Mutating a minibinder against an NTF2 domain-containing protein

The target is an NTF2 domain-containing protein from Panagrolaimidae.

Target sequence: MMTTSERQSQLQMVDLVKKFYRSYQEAVDSRRQTVDKFYADDGHLVYEGNMYNSFPHPNGQIIVVIAACGNVTYDDIPHTYSQSITCVLRDGELKIVTDNYRLLN

Starting binder sequence: PKMPPVDLEKLPFKFNDDDDDDDDDDFVILAIITFDDDKKKYTYTYYKFDKNDDDVDEIEYVEEYIVQ

The predicted pose of the binder on its target:
């Protein structure tokens, strides 16, 4: 059973992540030079492969995964896409550890 | 190897191409994952929102995993 305080904290987190995701998508679309600022400076020393294993989880750390699915059209050809963004919350800021974006066709 | 991966296939909702309605929207599934070190428990809380709309269509679905 979730307390009122826990519910309020969850809703604030959802709002934070929603704003973060929209800001990131705007940056990717229109301001590519700012995209690097969304990424973690330290602790994102991950190459290709499995990000979740290279990322230690100290007490109380919050990890956010944004999974998006949708349709996009390039040159009049419709595509379905899948995107998975793994973020960590540090000092009230979200930082991206991995963005895995794929067109499915 | 501590955090179970997010498994979108087990969610009660999916991106759906079955319906030819013109209002097919992009949507986002948000998984907020917290770890309670005292209980050794991951909690996954899922939300859905429409990329085209500021409203969150909340499909609140919660899973918990106990780490051995």

All structures and binding changes described here are computed predictions, not measurements.

1. The binder first receives Pro12→Leu/Phe27→Leu. Pro12, in its helix, has no stable target contact, while Phe27, in its first strand, lies against target Cys69 and hydrogen bonds to it backbone to backbone. According to the prediction, the pair makes the binder better at holding the target, and this design becomes the baseline. Leu27 keeps both interactions, and Leu12 reaches target Ala67. Leucine probably suits the helix better than proline while covering nonpolar surface, though neither mutation is tested alone.

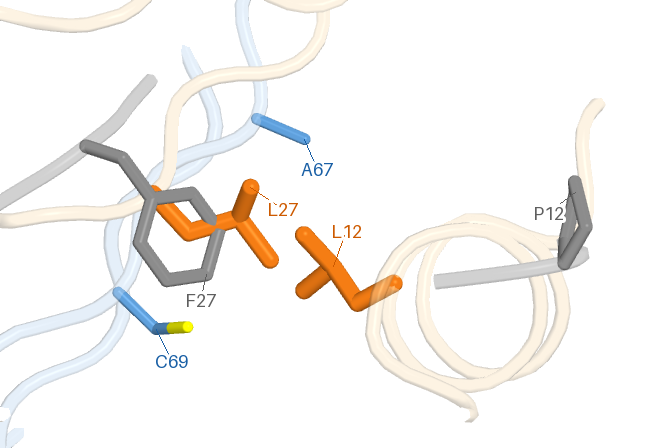
Phe27→Leu/Pro12→Leu near target Ala67 and Cys69, with old side chains gray, new ones orange and target residues blue. Here and below, any dashes link polar atoms that lie close in one sampled model; the discussion ignores those that don't recur across predictions.

2. Next comes Phe13→Lys/Tyr47→Trp/Lys51→Ala/Ile59→Phe. The binder's second-strand Tyr47 touches target Val14 and its third-strand Ile59 touches target Arg7; the other two lack lasting contacts. The computed verdict is improved binding, so all four are kept. Trp47 lies across target Gln10, Leu11 and Val14 and hydrogen bonds to Gln10. Ala51 meets target Tyr21 and bonds through its backbone to Arg22, Phe59 finds target Met2, and Lys13 stays unengaged. Fuller coverage of the target helix plausibly explains the gain.

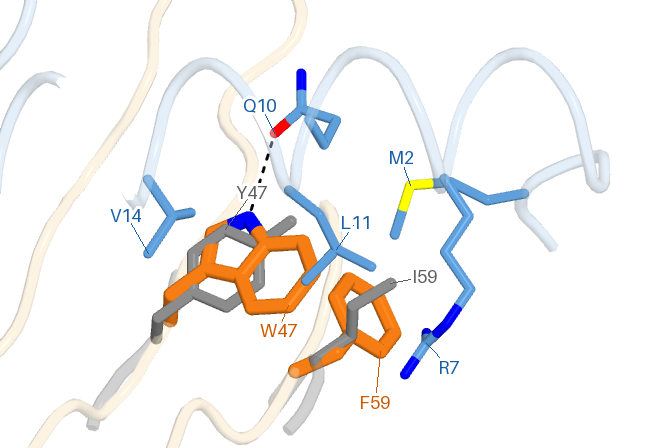
Tyr47→Trp/Ile59→Phe with target Met2, Arg7, Gln10, Leu11 and Val14.

3. This step tries Val6→Trp/Leu12→Asn/Leu27→Arg. Loop residue Val6 grazes target Val65, Leu12 now rests on target Ala68 and Cys69, and Leu27 also covers Cys69. With these mutations, the binder is predicted to underperform the baseline, which stays. Trp6 contacts target Val65 and Asn12 hydrogen bonds to target Ser82, but Arg27 retains only the backbone pairing. Trading both leucines for polar residues likely weakens a hydrophobic patch.

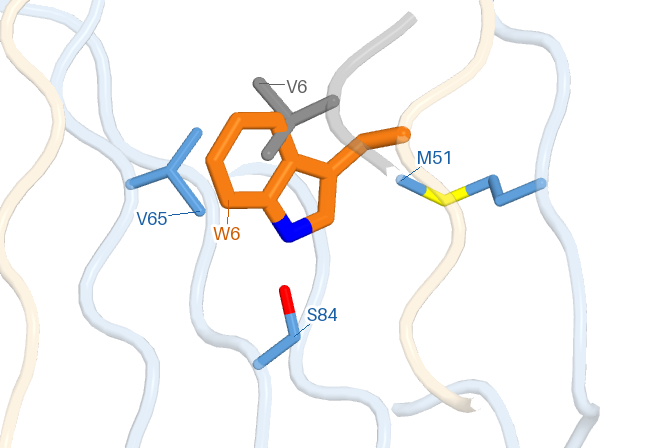
Val6→Trp with target Met51, Val65 and Ser84.

4. Consider Met3→Tyr/Asp26→Phe/Leu27→Trp. In the binder's loops, Met3 touches target Asn53 and Ile63, and Asp26 hydrogen bonds to target Tyr81 and the Asn71 backbone; Leu27 sits on target Cys69. The predicted binding outlook is negative, and the set is dropped. Tyr3 still touches Ile63 and Trp27 still touches Cys69, while Phe26 lies against target Tyr21 and Tyr81 without the hydrogen bonds. The larger rings may fit less well, but their effects cannot be separated.

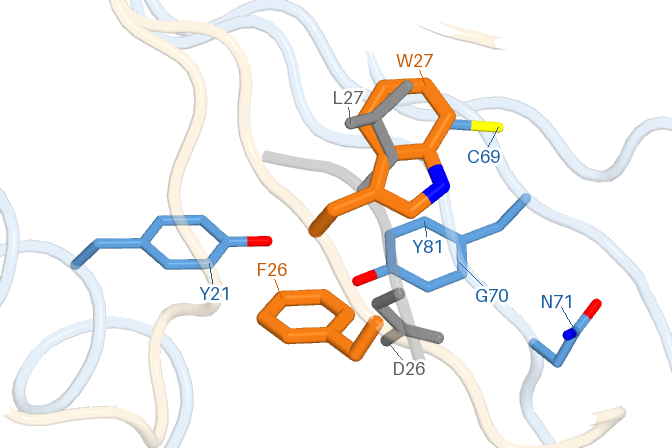
Asp26→Phe/Leu27→Trp with target Tyr21, Cys69, Gly70, Asn71 and Tyr81.

5. Leu27→Phe/Phe59→Glu changes residues that contact target Cys69 and Met2, respectively. According to the prediction, the binder becomes worse at holding the target, so the baseline stands. Phe27 preserves the Cys69 interactions, but Glu59 finds no stable partner, and binder Trp47 loses its hydrogen bond to target Gln10. A carboxylate is probably a poor substitute for a ring beside methionine.

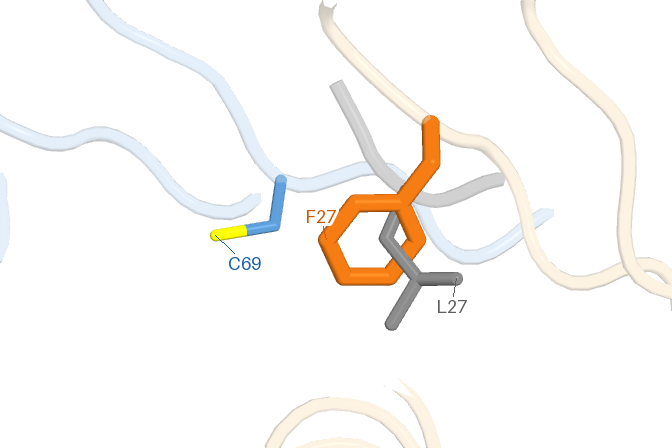
Leu27→Phe beside target Cys69.

6. Now take Leu8→Thr/Asp37→Glu/Asp57→Pro. Helical Leu8 contacts target Ala67 and Ser84. In the loops, Asp37 brushes target Asn59, and Asp57 touches target Val14 and forms a salt bridge with Lys18. The modelled verdict is improved binding, and all three carry forward. Thr8 keeps the same partners, Glu37 remains peripheral, and Pro57 holds Val14 without the salt bridge. The contacts offer little explanation, although proline may steady its loop.

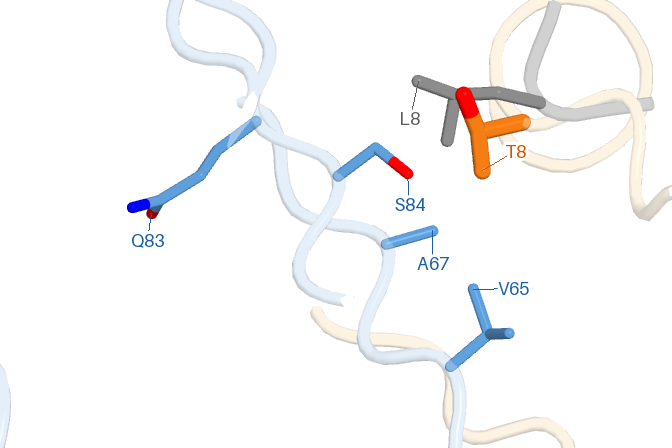
Leu8→Thr with target Val65, Ala67, Gln83 and Ser84.

7. Asp26→Pro/Asp53→Ser/Val56→Pro alters three loop positions. Asp26 lies against target Cys69, Gly70 and Tyr81 and hydrogen bonds to the tyrosine, the Asp53 backbone bonds to target Lys18 and Arg22, and Val56 skims target Leu11. With these in place, the binder is predicted to outperform the baseline and replaces it. Ser53 keeps the backbone bonds, but Pro26 touches only lightly and Pro56 has no lasting contact. The benefit may come from stiffer loops or less crowded negative charge in this acidic binder.

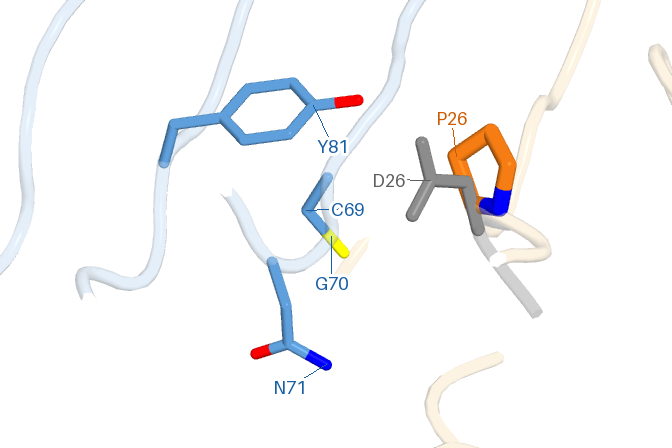
Asp26→Pro with target Cys69, Gly70, Asn71 and Tyr81.

8. The next set is Leu12→Phe/Leu27→Val/Tyr42→Val. Leu12 spans target Ala67 to Cys69, Leu27 covers Cys69, and second-strand Tyr42 has no stable partner in this model. The computed binding outlook is strongly negative, and nothing is kept. Phe12 reaches the same residues and Val42 stays unengaged, while Val27 keeps its backbone bond but loses side-chain contact. That small difference does not fully explain so large a drop.

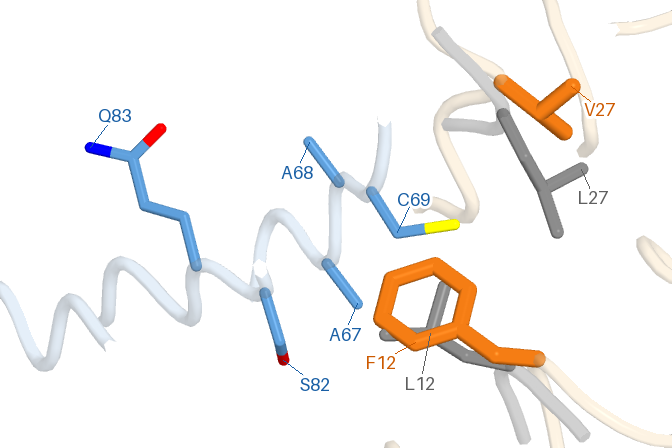
Leu12→Phe/Leu27→Val with target Ala67, Ala68, Cys69, Ser82 and Gln83.

9. Asp50→Tyr/Asn52→Tyr falls where the binder's second strand becomes a loop. The Asp50 backbone hydrogen bonds to target Lys18, and Asn52 just reaches target Arg22. According to the prediction, the pair makes the binder better at holding the target, and both join the baseline. Tyr50 only grazes Lys18, but Tyr52 settles against Arg22 and binder Phe49 gains target Val14. Aromatic rings pair well with arginine's flat, charged end, which may contribute here.

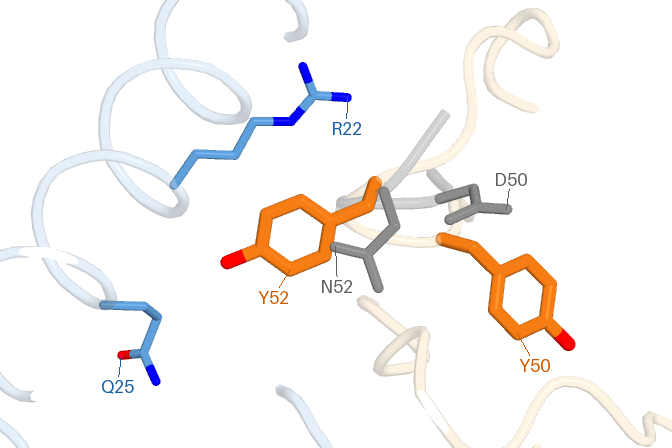
Asn52→Tyr/Asp50→Tyr with target Arg22 and Gln25.

10. This step introduces Val6→Met/Val28→Trp/Glu37→Asn. Val6 contacts target Val65, Glu37 now contacts target Asn59, and first-strand Val28 lightly touches target Ile66 to Ala68. The predicted verdict is greatly reduced binding, leaving the baseline unchanged. Met6 keeps Val65, Asn37 leaves Asn59, and Trp28 presses against target Val17, Tyr21, Ile66 and Ala68. Despite its added contacts, tryptophan may crowd the junction of the target's helix and strand.

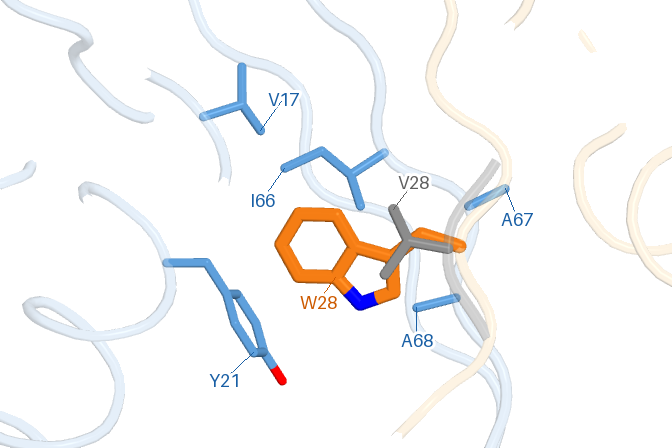
Val28→Trp with target Val17, Tyr21, Ile66, Ala67 and Ala68.

11. Consider Leu30→Val/Ala31→Phe/Tyr50→Trp/Pro57→Trp. In the first strand, Leu30 sits among target Val14, Val17 and Val64, and Ala31 pairs with the backbone of target Val65. Tyr50 brushes target Lys18, and Pro57 rests on target Leu11 and Val14. The mutated binder is expected to fall far below the baseline and is discarded. Val30 retains only Val17, Trp57 only Val14, and Trp50 remains marginal. Phe31 covers target Val65 and Ala67, while binder Met3 and Val6 lose target Ile63 and Val65. Plausibly, valine underfills its site and phenylalanine displaces the binder's N-terminal loop.

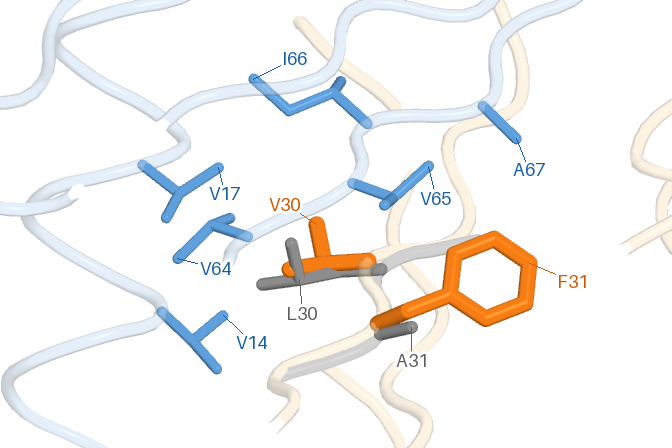
Leu30→Val/Ala31→Phe with target Val14, Val17 and Val64 through Ala67.

12. Leu27→Gln/Ala31→Phe/Tyr42→Lys changes the residues paired with target Cys69 and Val65, plus Tyr42, which now leans on target His57. The modelled binding outlook is strongly negative, so the baseline holds. Gln27 keeps only its backbone bond, and Lys42 leaves His57. Phe31 lies on Val65 as binder Met3 again loses target Ile63. Lost packing at several sites likely outweighs what the ring adds.

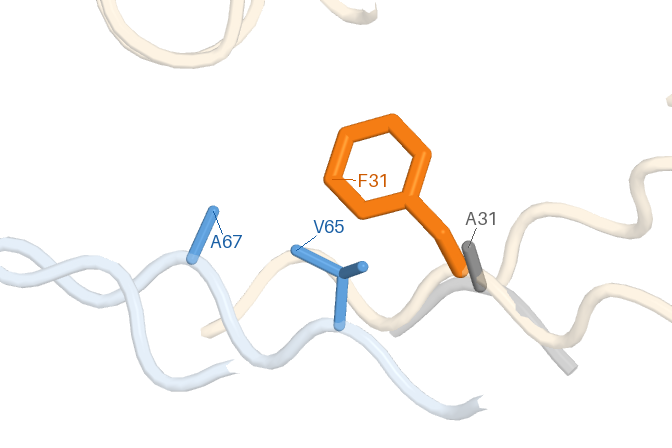
Ala31→Phe with target Val65 and Ala67.

13. Leu27→Ile/Ala31→Trp/Tyr42→His starts from the same contacts with target Cys69, Val65 and His57. According to the prediction, it makes the binder far worse at holding the target, and it is set aside. Ile27 maintains the Cys69 interactions, but His42 disengages. Trp31 covers target Val65 and Ala67, while binder Met3, Val6 and Thr8 lose contacts along that strand. This again suggests that a ring at position 31 competes with the binder's own N-terminal segment.

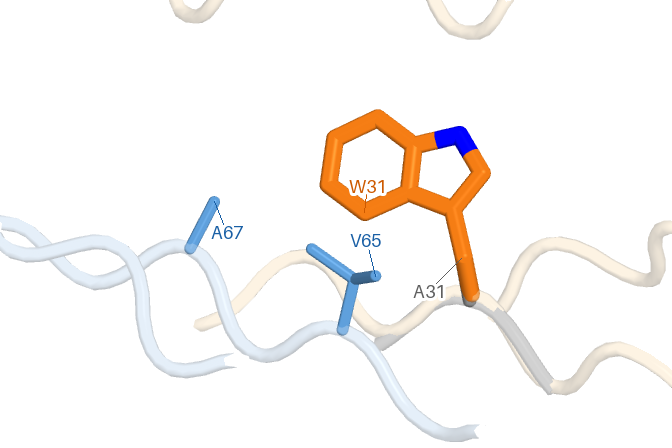
Ala31→Trp with target Val65 and Ala67.

14. Next is Leu12→Ala/Leu27→Val/Tyr42→Leu. The leucines together cover target Ala67 to Cys69, and Tyr42 touches target His57. The computed verdict is greatly reduced binding, and the baseline stays. Ala12 merely skims target Cys69 and Ser82, Leu42 loses His57, and Val27 this time keeps its side chain on Cys69. Alanine is probably too short for its patch, though the other mutations may share the cost.

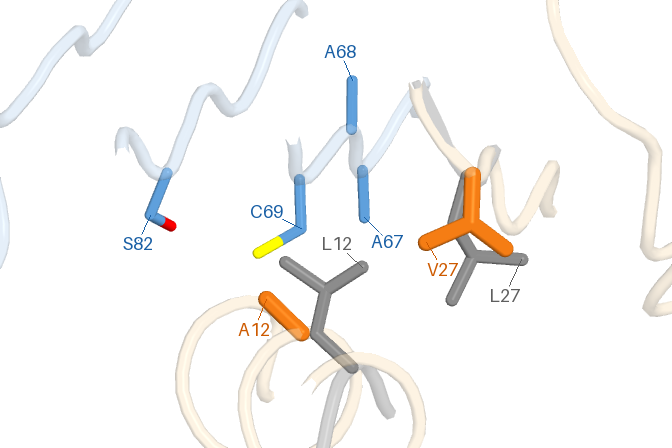
Leu12→Ala/Leu27→Val with target Ala67, Ala68, Cys69 and Ser82.

15. Val28→Ile/Pro57→Glu replaces a light contact with target Ile66 to Ala68 and a firmer one with target Leu11 and Val14. With this pair, the binder is predicted to underperform the baseline by a wide margin, so neither is retained. Ile28 reaches target Tyr21, Glu57 loses contact, and binder Phe59 shifts from target Met2 to Leu11, Val14 and Lys18. Removing proline may let the loop rearrange unfavorably.

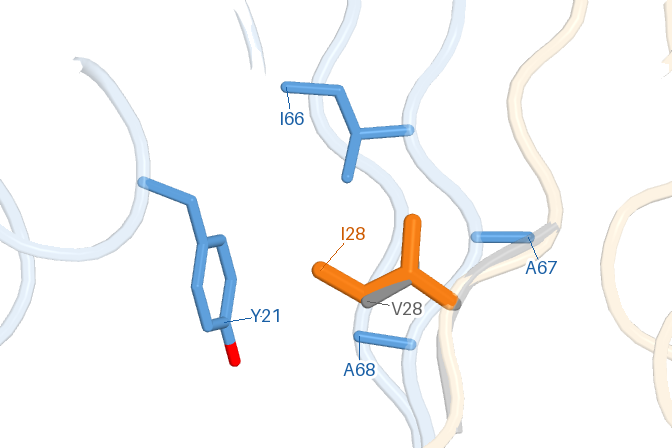
Val28→Ile with target Tyr21, Ile66, Ala67 and Ala68.

16. Now take Leu12→Glu/Pro57→Met, with Leu12 on target Ala67 to Cys69 and Pro57 on target Leu11 and Val14. The predicted binding outlook is strongly negative, and both are dropped. Glu12 hydrogen bonds to target Ser82 and forms a salt bridge with Arg102, while Met57 touches target Val14 and Lys18. Binder Thr8 and Leu27 lose their packing, suggesting that the new polar bonds do not repay the disruption of the nonpolar patch.

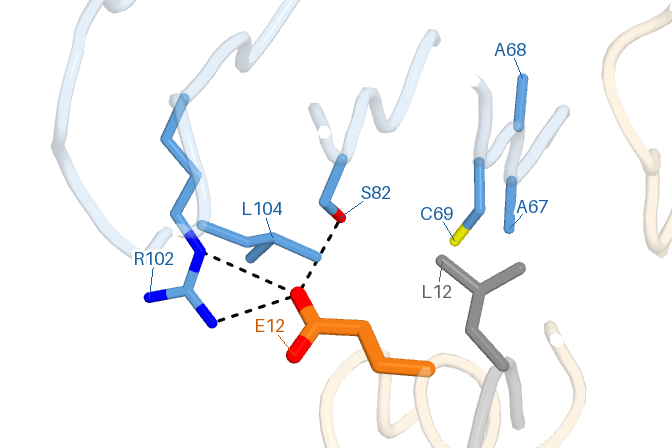
Leu12→Glu with target Ala67, Ala68, Cys69, Ser82, Arg102 and Leu104.

The best design is the baseline from step 9, which carries the mutations of steps 1, 2, 6, 7 and 9 and is predicted to bind far better than the start.

Final binder sequence: PKMPPVDTEKLLKKFNDDDDDDDDDPLVILAIITFDEDKKKYTYTYWKFYAYSDDPPEFEYVEEYIVQ

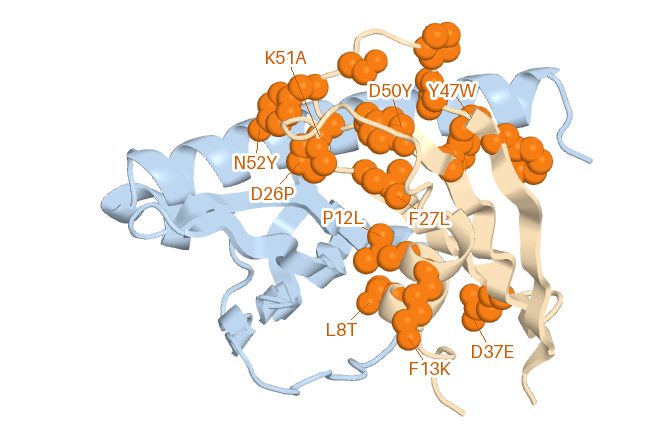
The final complex, with the target pale blue, the binder pale orange and side chains that differ from the start as orange spheres.

The predictions favor a binder strand whose positions 27, 29, 31 and 33 pair with the backbone of target Cys69, Ala67, Val65 and Ile63. Around it, they favor leucine at binder positions 12, 27 and 30, valine at 28, and a small alanine at 31 that appears to leave room for Met3, Val6 and Thr8. Binder Tyr42 adds contact with target His57. Along the target helix and nearby Met2, they favor aromatic side chains at binder positions 47, 49, 52 and 59, with alanine at 51 and proline at 57.

They disfavor replacing those leucines, even with other nonpolar residues, enlarging binder positions 28 or 31, putting glutamate at 59, and giving up Tyr42 or Pro57. Because every step changes several residues, each preference is an inference from combinations of mutations.